# Designing a nanobody against RecO

A tyrosine on a helix, next to a hydrophobic patch and a lysine-rich loop, marks this site on the DNA repair protein RecO from Lactococcus lactis subsp. cremoris. All structures and binding outcomes here come from computation, not from measurement.

Target sequence: MRDAETQGLVLYSRNYKEKDKLVKIFTESFGKRMFFVKNFGKSSYASSLQAFTDGKLTATINDGGFSFIEDVSEVVVYKNISADIFINAHASYIISLADAAISDNQYDPALYGFLKRSLELLDQGFDMEVVTNIFELQVLHRFGVSLNFSECAFCHKTVGPFDFSYKFSGCLCPRHFDEDLRRSHLDPNVIYLINLFQEISLDELKKISIKAEMKAKIRQFIDGLYDEYVGIHLKSKKFLDGMSGWADIMK

Starting nanobody: EVQLVESGGGLVQPGGSLRLSCAASGFTTNNYIMAWFRQAPGKEREFVAESAHFLETKYGASVVGRFTMSRDDSKNTVYLQMNSLRAEDTAVYYCAANPHVLRASDFDYWGQGTLVTVSS

Computed backbone of the complex, before any changes:
Amino acid sequence: MRDAETQGLVLYSRNYKEKDKLVKIFTESFGKRMFFVKNFGKSSYASSLQAFTDGKLTATINDGGFSFIEDVSEVVVYKNISADIFINAHASYIISLADAAISDNQYDPALYGFLKRSLELLDQGFDMEVVTNIFELQVLHRFGVSLNFSECAFCHKTVGPFDFSYKFSGCLCPRHFDEDLRRSHLDPNVIYLINLFQEISLDELKKISIKAEMKAKIRQFIDGLYDEYVGIHLKSKKFLDGMSGWADIMK
Amino acid sequence: EVQLVESGGGLVQPGGSLRLSCAASGFTTNNYIMAWFRQAPGKEREFVAESAHFLETKYGASVVGRFTMSRDDSKNTVYLQMNSLRAEDTAVYYCAANPHVLRASDFDYWGQGTLVTVSS
């Protein structure tokens, strides 16, 4: 047990007994920790432990059990994430994906920073599909998935167009399309954009508006990658997928 | 060598129309952000329009609804159709290209510009 201060981002909470809660927090300094909060409704910092809340924790950190919060200060509240059901769904998915990507207690300040920056961009009105797709692609290596979208798997040519091959887990240039007769037949702009998404720093990302038909092709391709190489099924992703039809209706 | 060459500028009366062209060479426009900017005398350069193959076309607030940007990637050329022209549209119009579709960055390549004068 040690007393510490750390930045922390609330991942989720759940009821525990009648009046208590367990709050999973992704801390910058100590990884994911489960915090026990006795008599949650009477706690002076309960409002600072809402979903998507980031703040400075003063806490007792345990490696082998529940941790405990003494205080939460410097709270950041993501108003647009909280107020917009579509932004909220994307943020929920990104958080669930980060939670799935690492073990409890695993020290990963880079993922913490990447998650926090992703939520900040969502809250600032960046394109929510673009931010989500970037997160999905850049977190793949934490699932043990390393895919190269920048070159042909056979000749290492770096100039497209490229198609994707599940058989070779990589891209094919036109000279090598015949190596996989079941290649994906993707729009080459999908691979081009995926490669850019994989490499971009969120600090350099600008606000952009990708055409709806291209977003749909990218969504389908990333879903295929996750089904093939990761194999997780998150409730937040299922909810997000169900909302796509509602976005079109509300337009 | 990368070059952007604007053409189609000239003198036009208020309410008139002009079509600007920008011919690109030394690169293919397919994966570039192509843009139009303008600069009136004594003023800072102003964003007019930008287009990329897979991005929605974006317009500056002062020209939206009056100007239409288009591209013909097979001819390596972009266009700016300017309708309902006003005196305040008088400027040198520049074509620009940026290979960085996602990141906030300056445009790497610029044309020499073409003068548009809107005057009675």

Numbering is sequential along each chain, not by an antibody scheme, so residues above 120 are always RecO's. At the start, the binder's Asn31 (CDR1) and Phe54 (CDR2) meet RecO's Tyr192, while Leu102 (CDR3) lies against Leu196, Phe197 and Ile200. Each mutant is compared with its parent, the best design so far.

## Mutant 1

Q: What follows from Phe54 to Trp with Leu102 to Arg?

A: Predicted affinity is far lower, and the parent stays. The mutant cannot be placed reliably, so its contacts are unknown. In the parent, both positions meet hydrophobic RecO side chains, where a bulkier ring or a charge could plausibly fit badly.

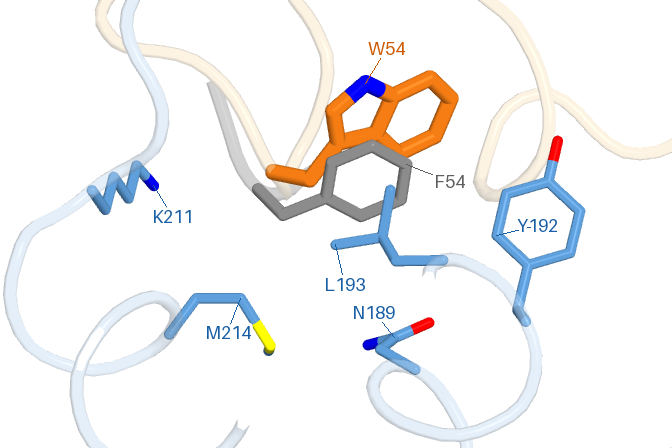
Phe54 to Trp, overlaid on the parent's pose near Tyr192, Leu193 and Met214, with the old side chain gray, the new one orange and target residues blue. Dashes in these pictures mark polar contacts in a single prediction; some don't hold up in repeat predictions, and the text doesn't count them.

## Mutant 2

Q: How does Ile33 to Val with Arg103 to Leu fare?

A: It is a poorer predicted binder and is dropped. Position 33 only grazes RecO's Lys206 either way. In CDR3, Leu103 keeps arginine's contact with Glu204 and adds Ile200, but losing a positive charge beside that glutamate may outweigh the gain.

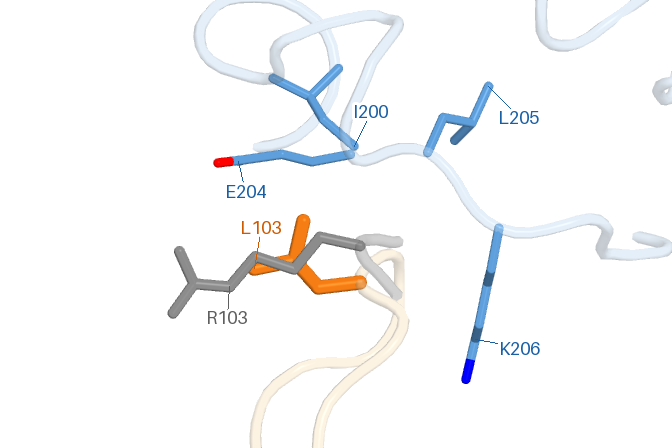
Arg103 to Leu, with RecO's Ile200 and Glu204.

## Mutant 3

Q: What do Asn31 to Arg and Phe54 to Leu do?

A: Predicted affinity increases, making this the new parent. Arg31 rests against RecO's Tyr192 without asparagine's backbone hydrogen bond, and the smaller Leu54 loses Met214. Elsewhere, the binder's Glu50 gains a salt bridge to Lys206, Lys58 bonds to the Lys207 backbone and Leu102 reaches Ile208, while His53 loses its bond to Lys211. The benefit may lie in these indirect shifts.

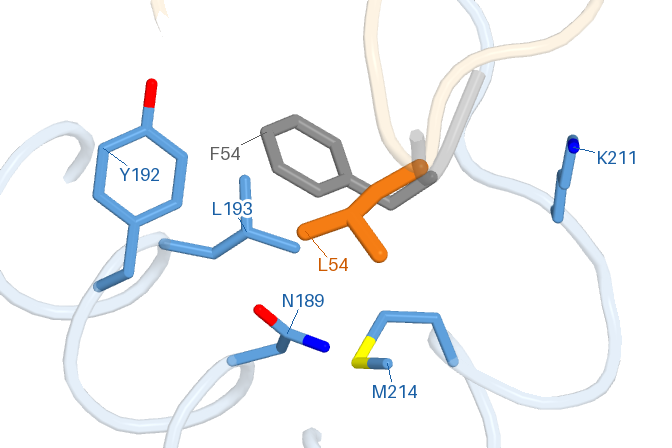
Phe54 to Leu, with RecO's Tyr192, Leu193 and Met214.

## Mutant 4

Q: What comes of His53 to Val with Leu54 to Phe?

A: The pair is predicted to be neutral and is not kept. Val53 makes a backbone hydrogen bond to RecO's Lys211, Phe54 regains Met214, and Arg31 bonds to Asn189. The contacts just gained by Glu50, Lys58 and Leu102 vanish, perhaps cancelling the benefit.

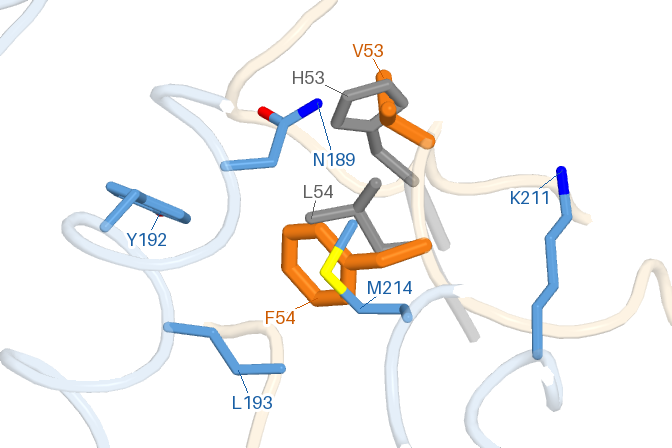
Leu54 to Phe and His53 to Val, with RecO's Asn189, Lys211 and Met214.

## Mutant 5

Q: How do Glu50 to Asp and Lys58 to Tyr affect CDR2?

A: Predicted affinity is about the same, so the parent stands. The shorter Asp50 loses the salt bridge to RecO's Lys206. Tyr58 trades a hydrogen bond to the Lys207 backbone for one to the Ser209 backbone and leans on Ile208, which may compensate.

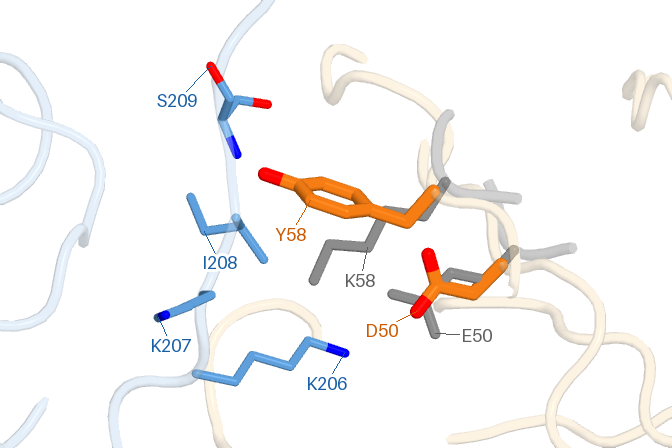
Lys58 to Tyr and Glu50 to Asp, beside RecO's Lys206 to Ser209 stretch.

## Mutant 6

Q: What about Asn30 to Val with Arg103 to Tyr?

A: Predicted affinity decreases, and both are discarded. Position 30 loses only a faint touch on RecO's Tyr192. Tyr103 contacts Ile200 and Glu204, as leucine did. The shared result suggests that arginine's charge matters, although neither replacement is tested alone.

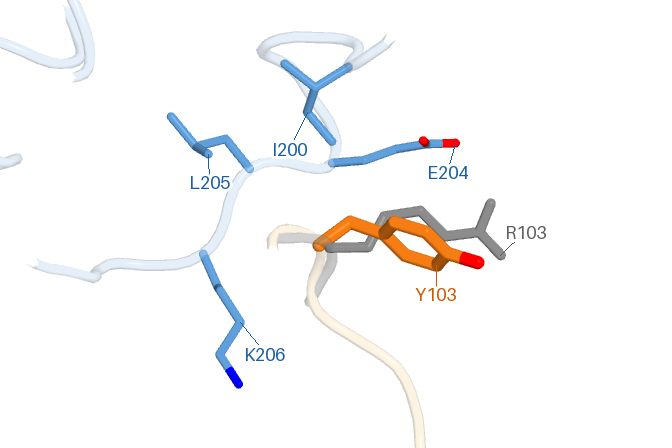
Arg103 to Tyr, with RecO's Ile200 and Glu204.

## Mutant 7

Q: What is the effect of His53 to Ser with Ala104 to Lys?

A: This is a better predicted binder and becomes the parent. Where histidine only brushed RecO's Asn189, Ser53 makes a backbone hydrogen bond to Lys211. Lys104 keeps alanine's backbone bond with Glu204, and its long side chain extends contact from Lys206 to Glu204 and Leu205. Arg31 also bonds to Asn189, while Leu102 leaves Ile200. Either replacement could be responsible.

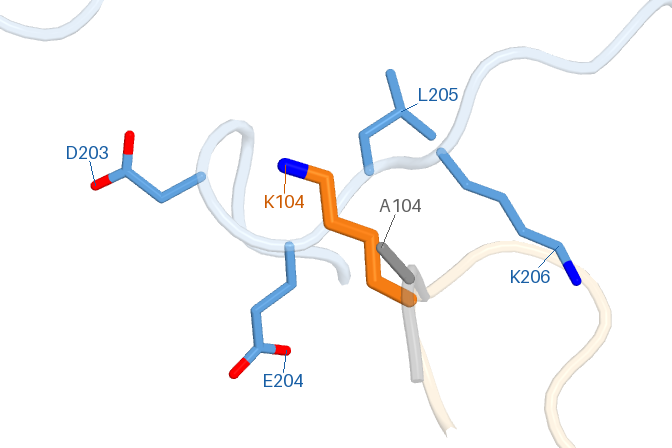
Ala104 to Lys, with RecO's Glu204, Leu205 and Lys206.

## Mutant 8

Q: What happens with Arg31 to Asn and Leu54 to Phe?

A: These reversions are predicted to be deleterious, leaving the parent in place. Asn31 still meets RecO's Tyr192 but lacks arginine's hydrogen bond to Asn189, a possible cause. Phe54 recovers Met214, and Leu102 shifts from Ile208 to Ile200.

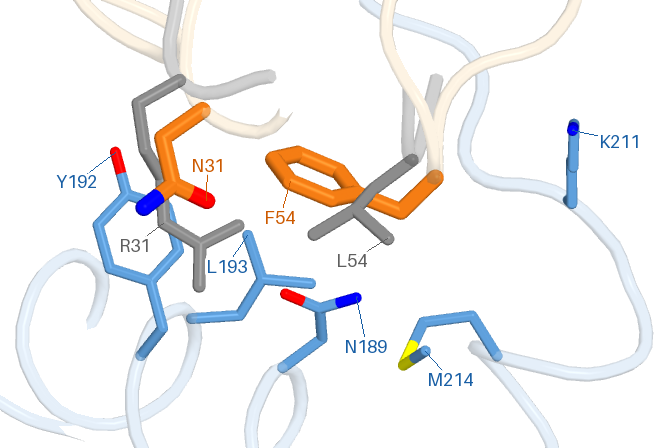
Leu54 to Phe and Arg31 to Asn, with RecO's Asn189, Tyr192 and Met214.

## Mutant 9

Q: How does Arg31 to Ile with Leu102 to Asp compare?

A: Predicted affinity is much lower, and the mutant is set aside. Ile31 loses RecO's Asn189 and scarcely reaches Tyr192. Asp102 retains the backbone bond with Lys206 and the Leu196 contact but loses Phe197 and Ile208. A charge probably suits this hydrophobic patch poorly, which would also fit mutant 1.

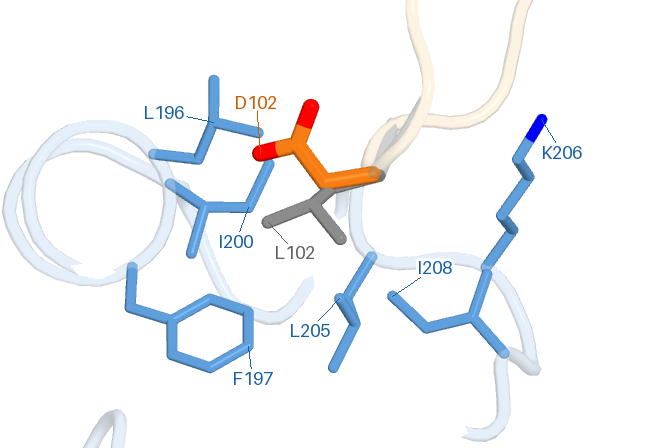
Leu102 to Asp, with RecO's Leu196, Phe197 and Ile208.

## Mutant 10

Q: What results from Glu56 to Met with Lys104 to Ile?

A: Predicted affinity hardly moves, and the parent remains. Met56 preserves the backbone bond with RecO's Ser209 and the contact with Lys211. Ile104 likewise preserves lysine's contacts, and Ile33 settles against Lys206. Charge appears dispensable at both replaced positions.

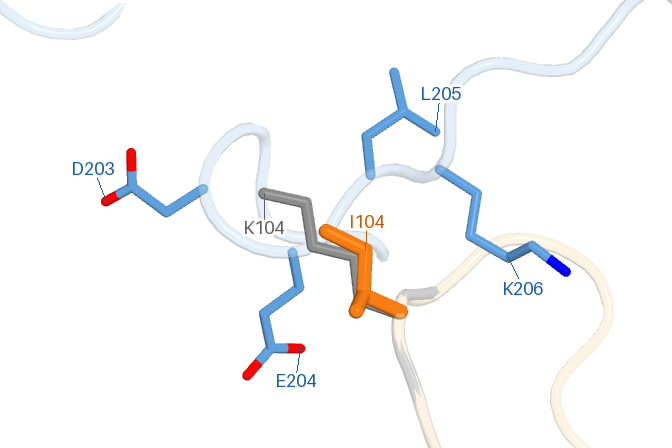
Lys104 to Ile, with RecO's Glu204, Leu205 and Lys206.

## Mutant 11

Q: What do Arg31 to Ser and Leu102 to Ile bring?

A: The mutant is a comparable predicted binder and is not adopted. The short Ser31 loses steady contact with RecO. Ile102 keeps leucine's partners and adds Ile200 and Leu205, while Ile33 meets Lys206 and Arg103 meets Ile200. Broader hydrophobic contact may offset the loss in CDR1.

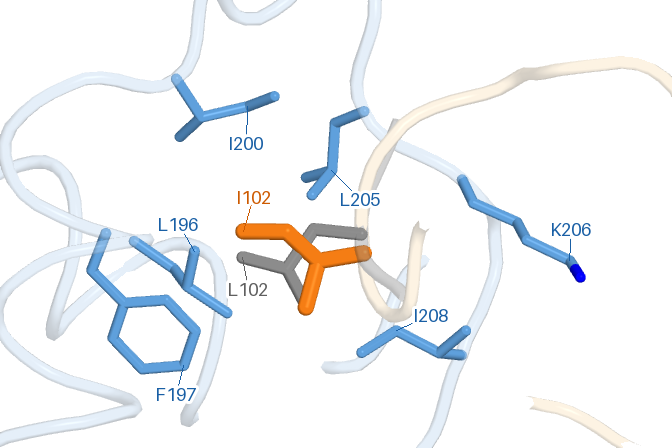
Leu102 to Ile, with RecO's Leu196, Phe197, Ile200 and Leu205.

## Mutant 12

Q: How does Ala52 to Leu with Leu54 to Phe turn out?

A: Predicted affinity is higher, and both replacements carry forward. Ala52 grazed RecO's Lys211, whereas Leu52 has no lasting target contact. Phe54 again adds Met214, Leu102 regains Ile200, and both Leu55 and Leu102 leave Ile208. Phe54 brought no overall gain in mutants 4 and 8, so the contacts alone do not explain this result.

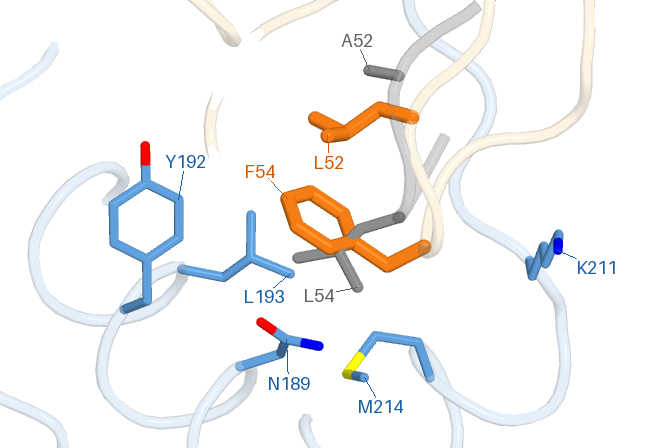
Leu54 to Phe and Ala52 to Leu, with RecO's Tyr192, Lys211 and Met214.

## Mutant 13

Q: What follows from Ser53 to Gly with Glu56 to Pro?

A: The pair is predicted to be deleterious and is rejected. Gly53 keeps the backbone bond to RecO's Lys211. Pro56 still touches Ser209 but loses its backbone bond there and its Lys211 contact. Unlike glutamate or methionine, proline has no amide hydrogen to donate, a likely reason for the decline.

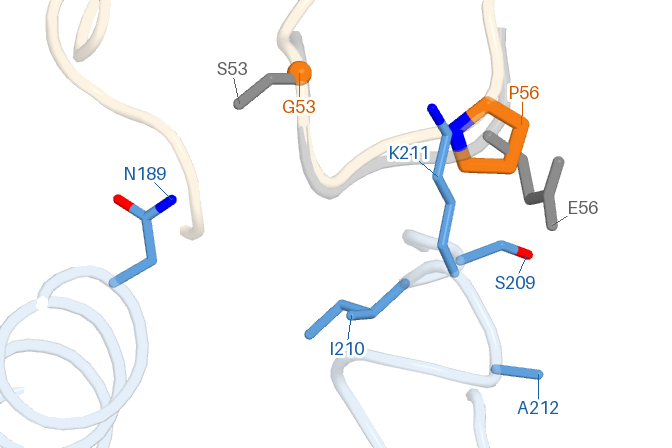
Glu56 to Pro and Ser53 to Gly, with RecO's Ser209 and Lys211.

## Mutant 14

Q: What about Leu55 to Phe with Glu56 to Asp?

A: Predicted affinity decreases, so the parent is retained. Phe55 adds RecO's Ile208 to the existing Ile210 contact, and Asp56 keeps glutamate's contacts while adding a hydrogen bond to Ser209. These gains leave the decrease unexplained.

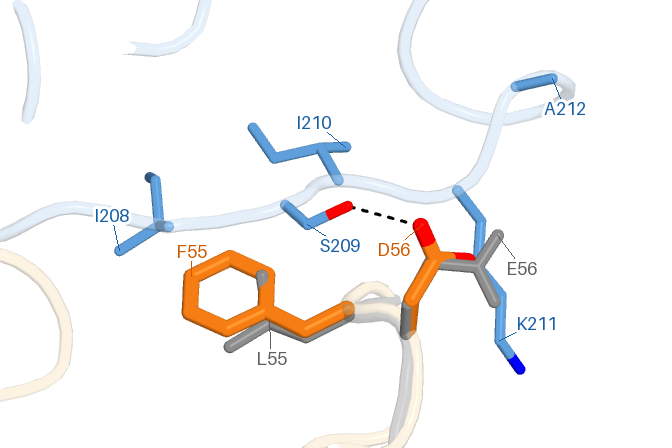
Glu56 to Asp and Leu55 to Phe, with RecO's Ile208, Ser209 and Ile210.

## Mutant 15

Q: What do Leu55 to Ile and Lys58 to Tyr do together?

A: They give a poorer predicted binder and are not kept. Ile55 exchanges RecO's Ile210 for Ile208, which Tyr58 and Leu102 also contact. Tyr58 again bonds to the Ser209 backbone instead of Lys207. Since it was tolerated in mutant 5, the branched Ile55 is the likelier cause.

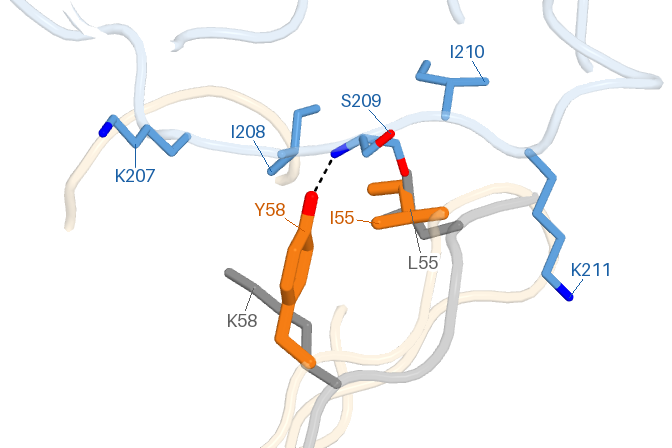
Leu55 to Ile and Lys58 to Tyr, with RecO's Lys207, Ile208, Ser209 and Ile210.

## Mutant 16

Q: How does Pro99 to Phe with Lys104 to Trp fare?

A: Predicted affinity is essentially unchanged, and the parent stays. Phe99 grazes RecO's Tyr192, where proline had no steady contact. Trp104 loses lysine's hydrogen bonds to the Asp203 and Glu204 backbones and only skims the loop, while the binder's His100 loses its bond to Lys206. The contacts do not explain why this costs so little.

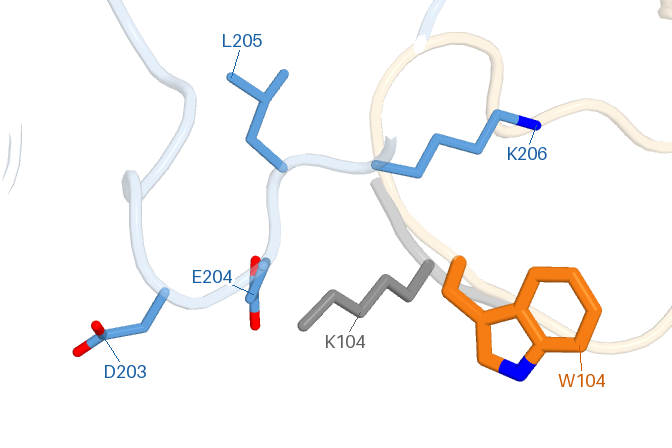
Lys104 to Trp, beside RecO's Asp203 to Lys206 stretch.

## What RecO wants from a binder

The best design is mutant 12, a far better predicted binder than the start, with a confidently modelled interface. It carries Asn31 to Arg, Ala52 to Leu, His53 to Ser and Ala104 to Lys.

Final nanobody: EVQLVESGGGLVQPGGSLRLSCAASGFTTNRYIMAWFRQAPGKEREFVAESLSFLETKYGASVVGRFTMSRDDSKNTVYLQMNSLRAEDTAVYYCAANPHVLRKSDFDYWGQGTLVTVSS

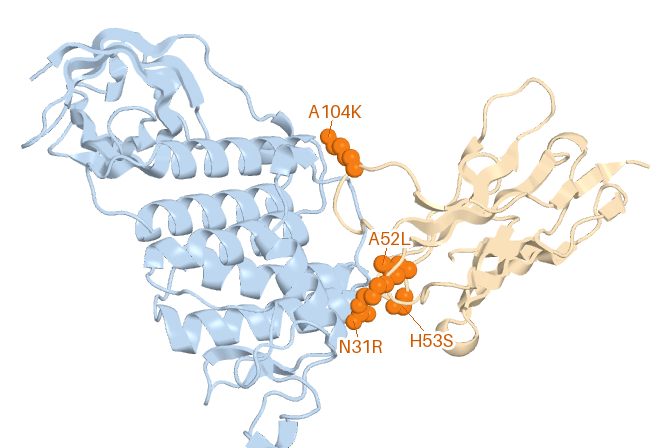
The final complex, with RecO pale blue, the binder pale orange and side chains that differ from the start as orange spheres.

The predictions favor hydrophobic side chains at two binder positions: phenylalanine or leucine at 54, against RecO's Tyr192 and Leu193, and leucine or isoleucine at 102, against Leu196 and Phe197. Between these, backbone hydrogen bonds from positions 53, 54, 56 and 102 fasten the binder to RecO's Lys206 to Lys211 loop.

They also lean toward Arg31 by Asn189 and Tyr192, Leu55 against Ile210, and Arg103 beside Glu204. Position 104 tolerates varied side chains, and 56 needs no charge.

Because replacements come in pairs, the cautions are inferences: avoid a charge at 102, proline at 56, uncharged replacements at 103, and possibly tryptophan at 54. Extra contacts alone do not assure higher predicted affinity.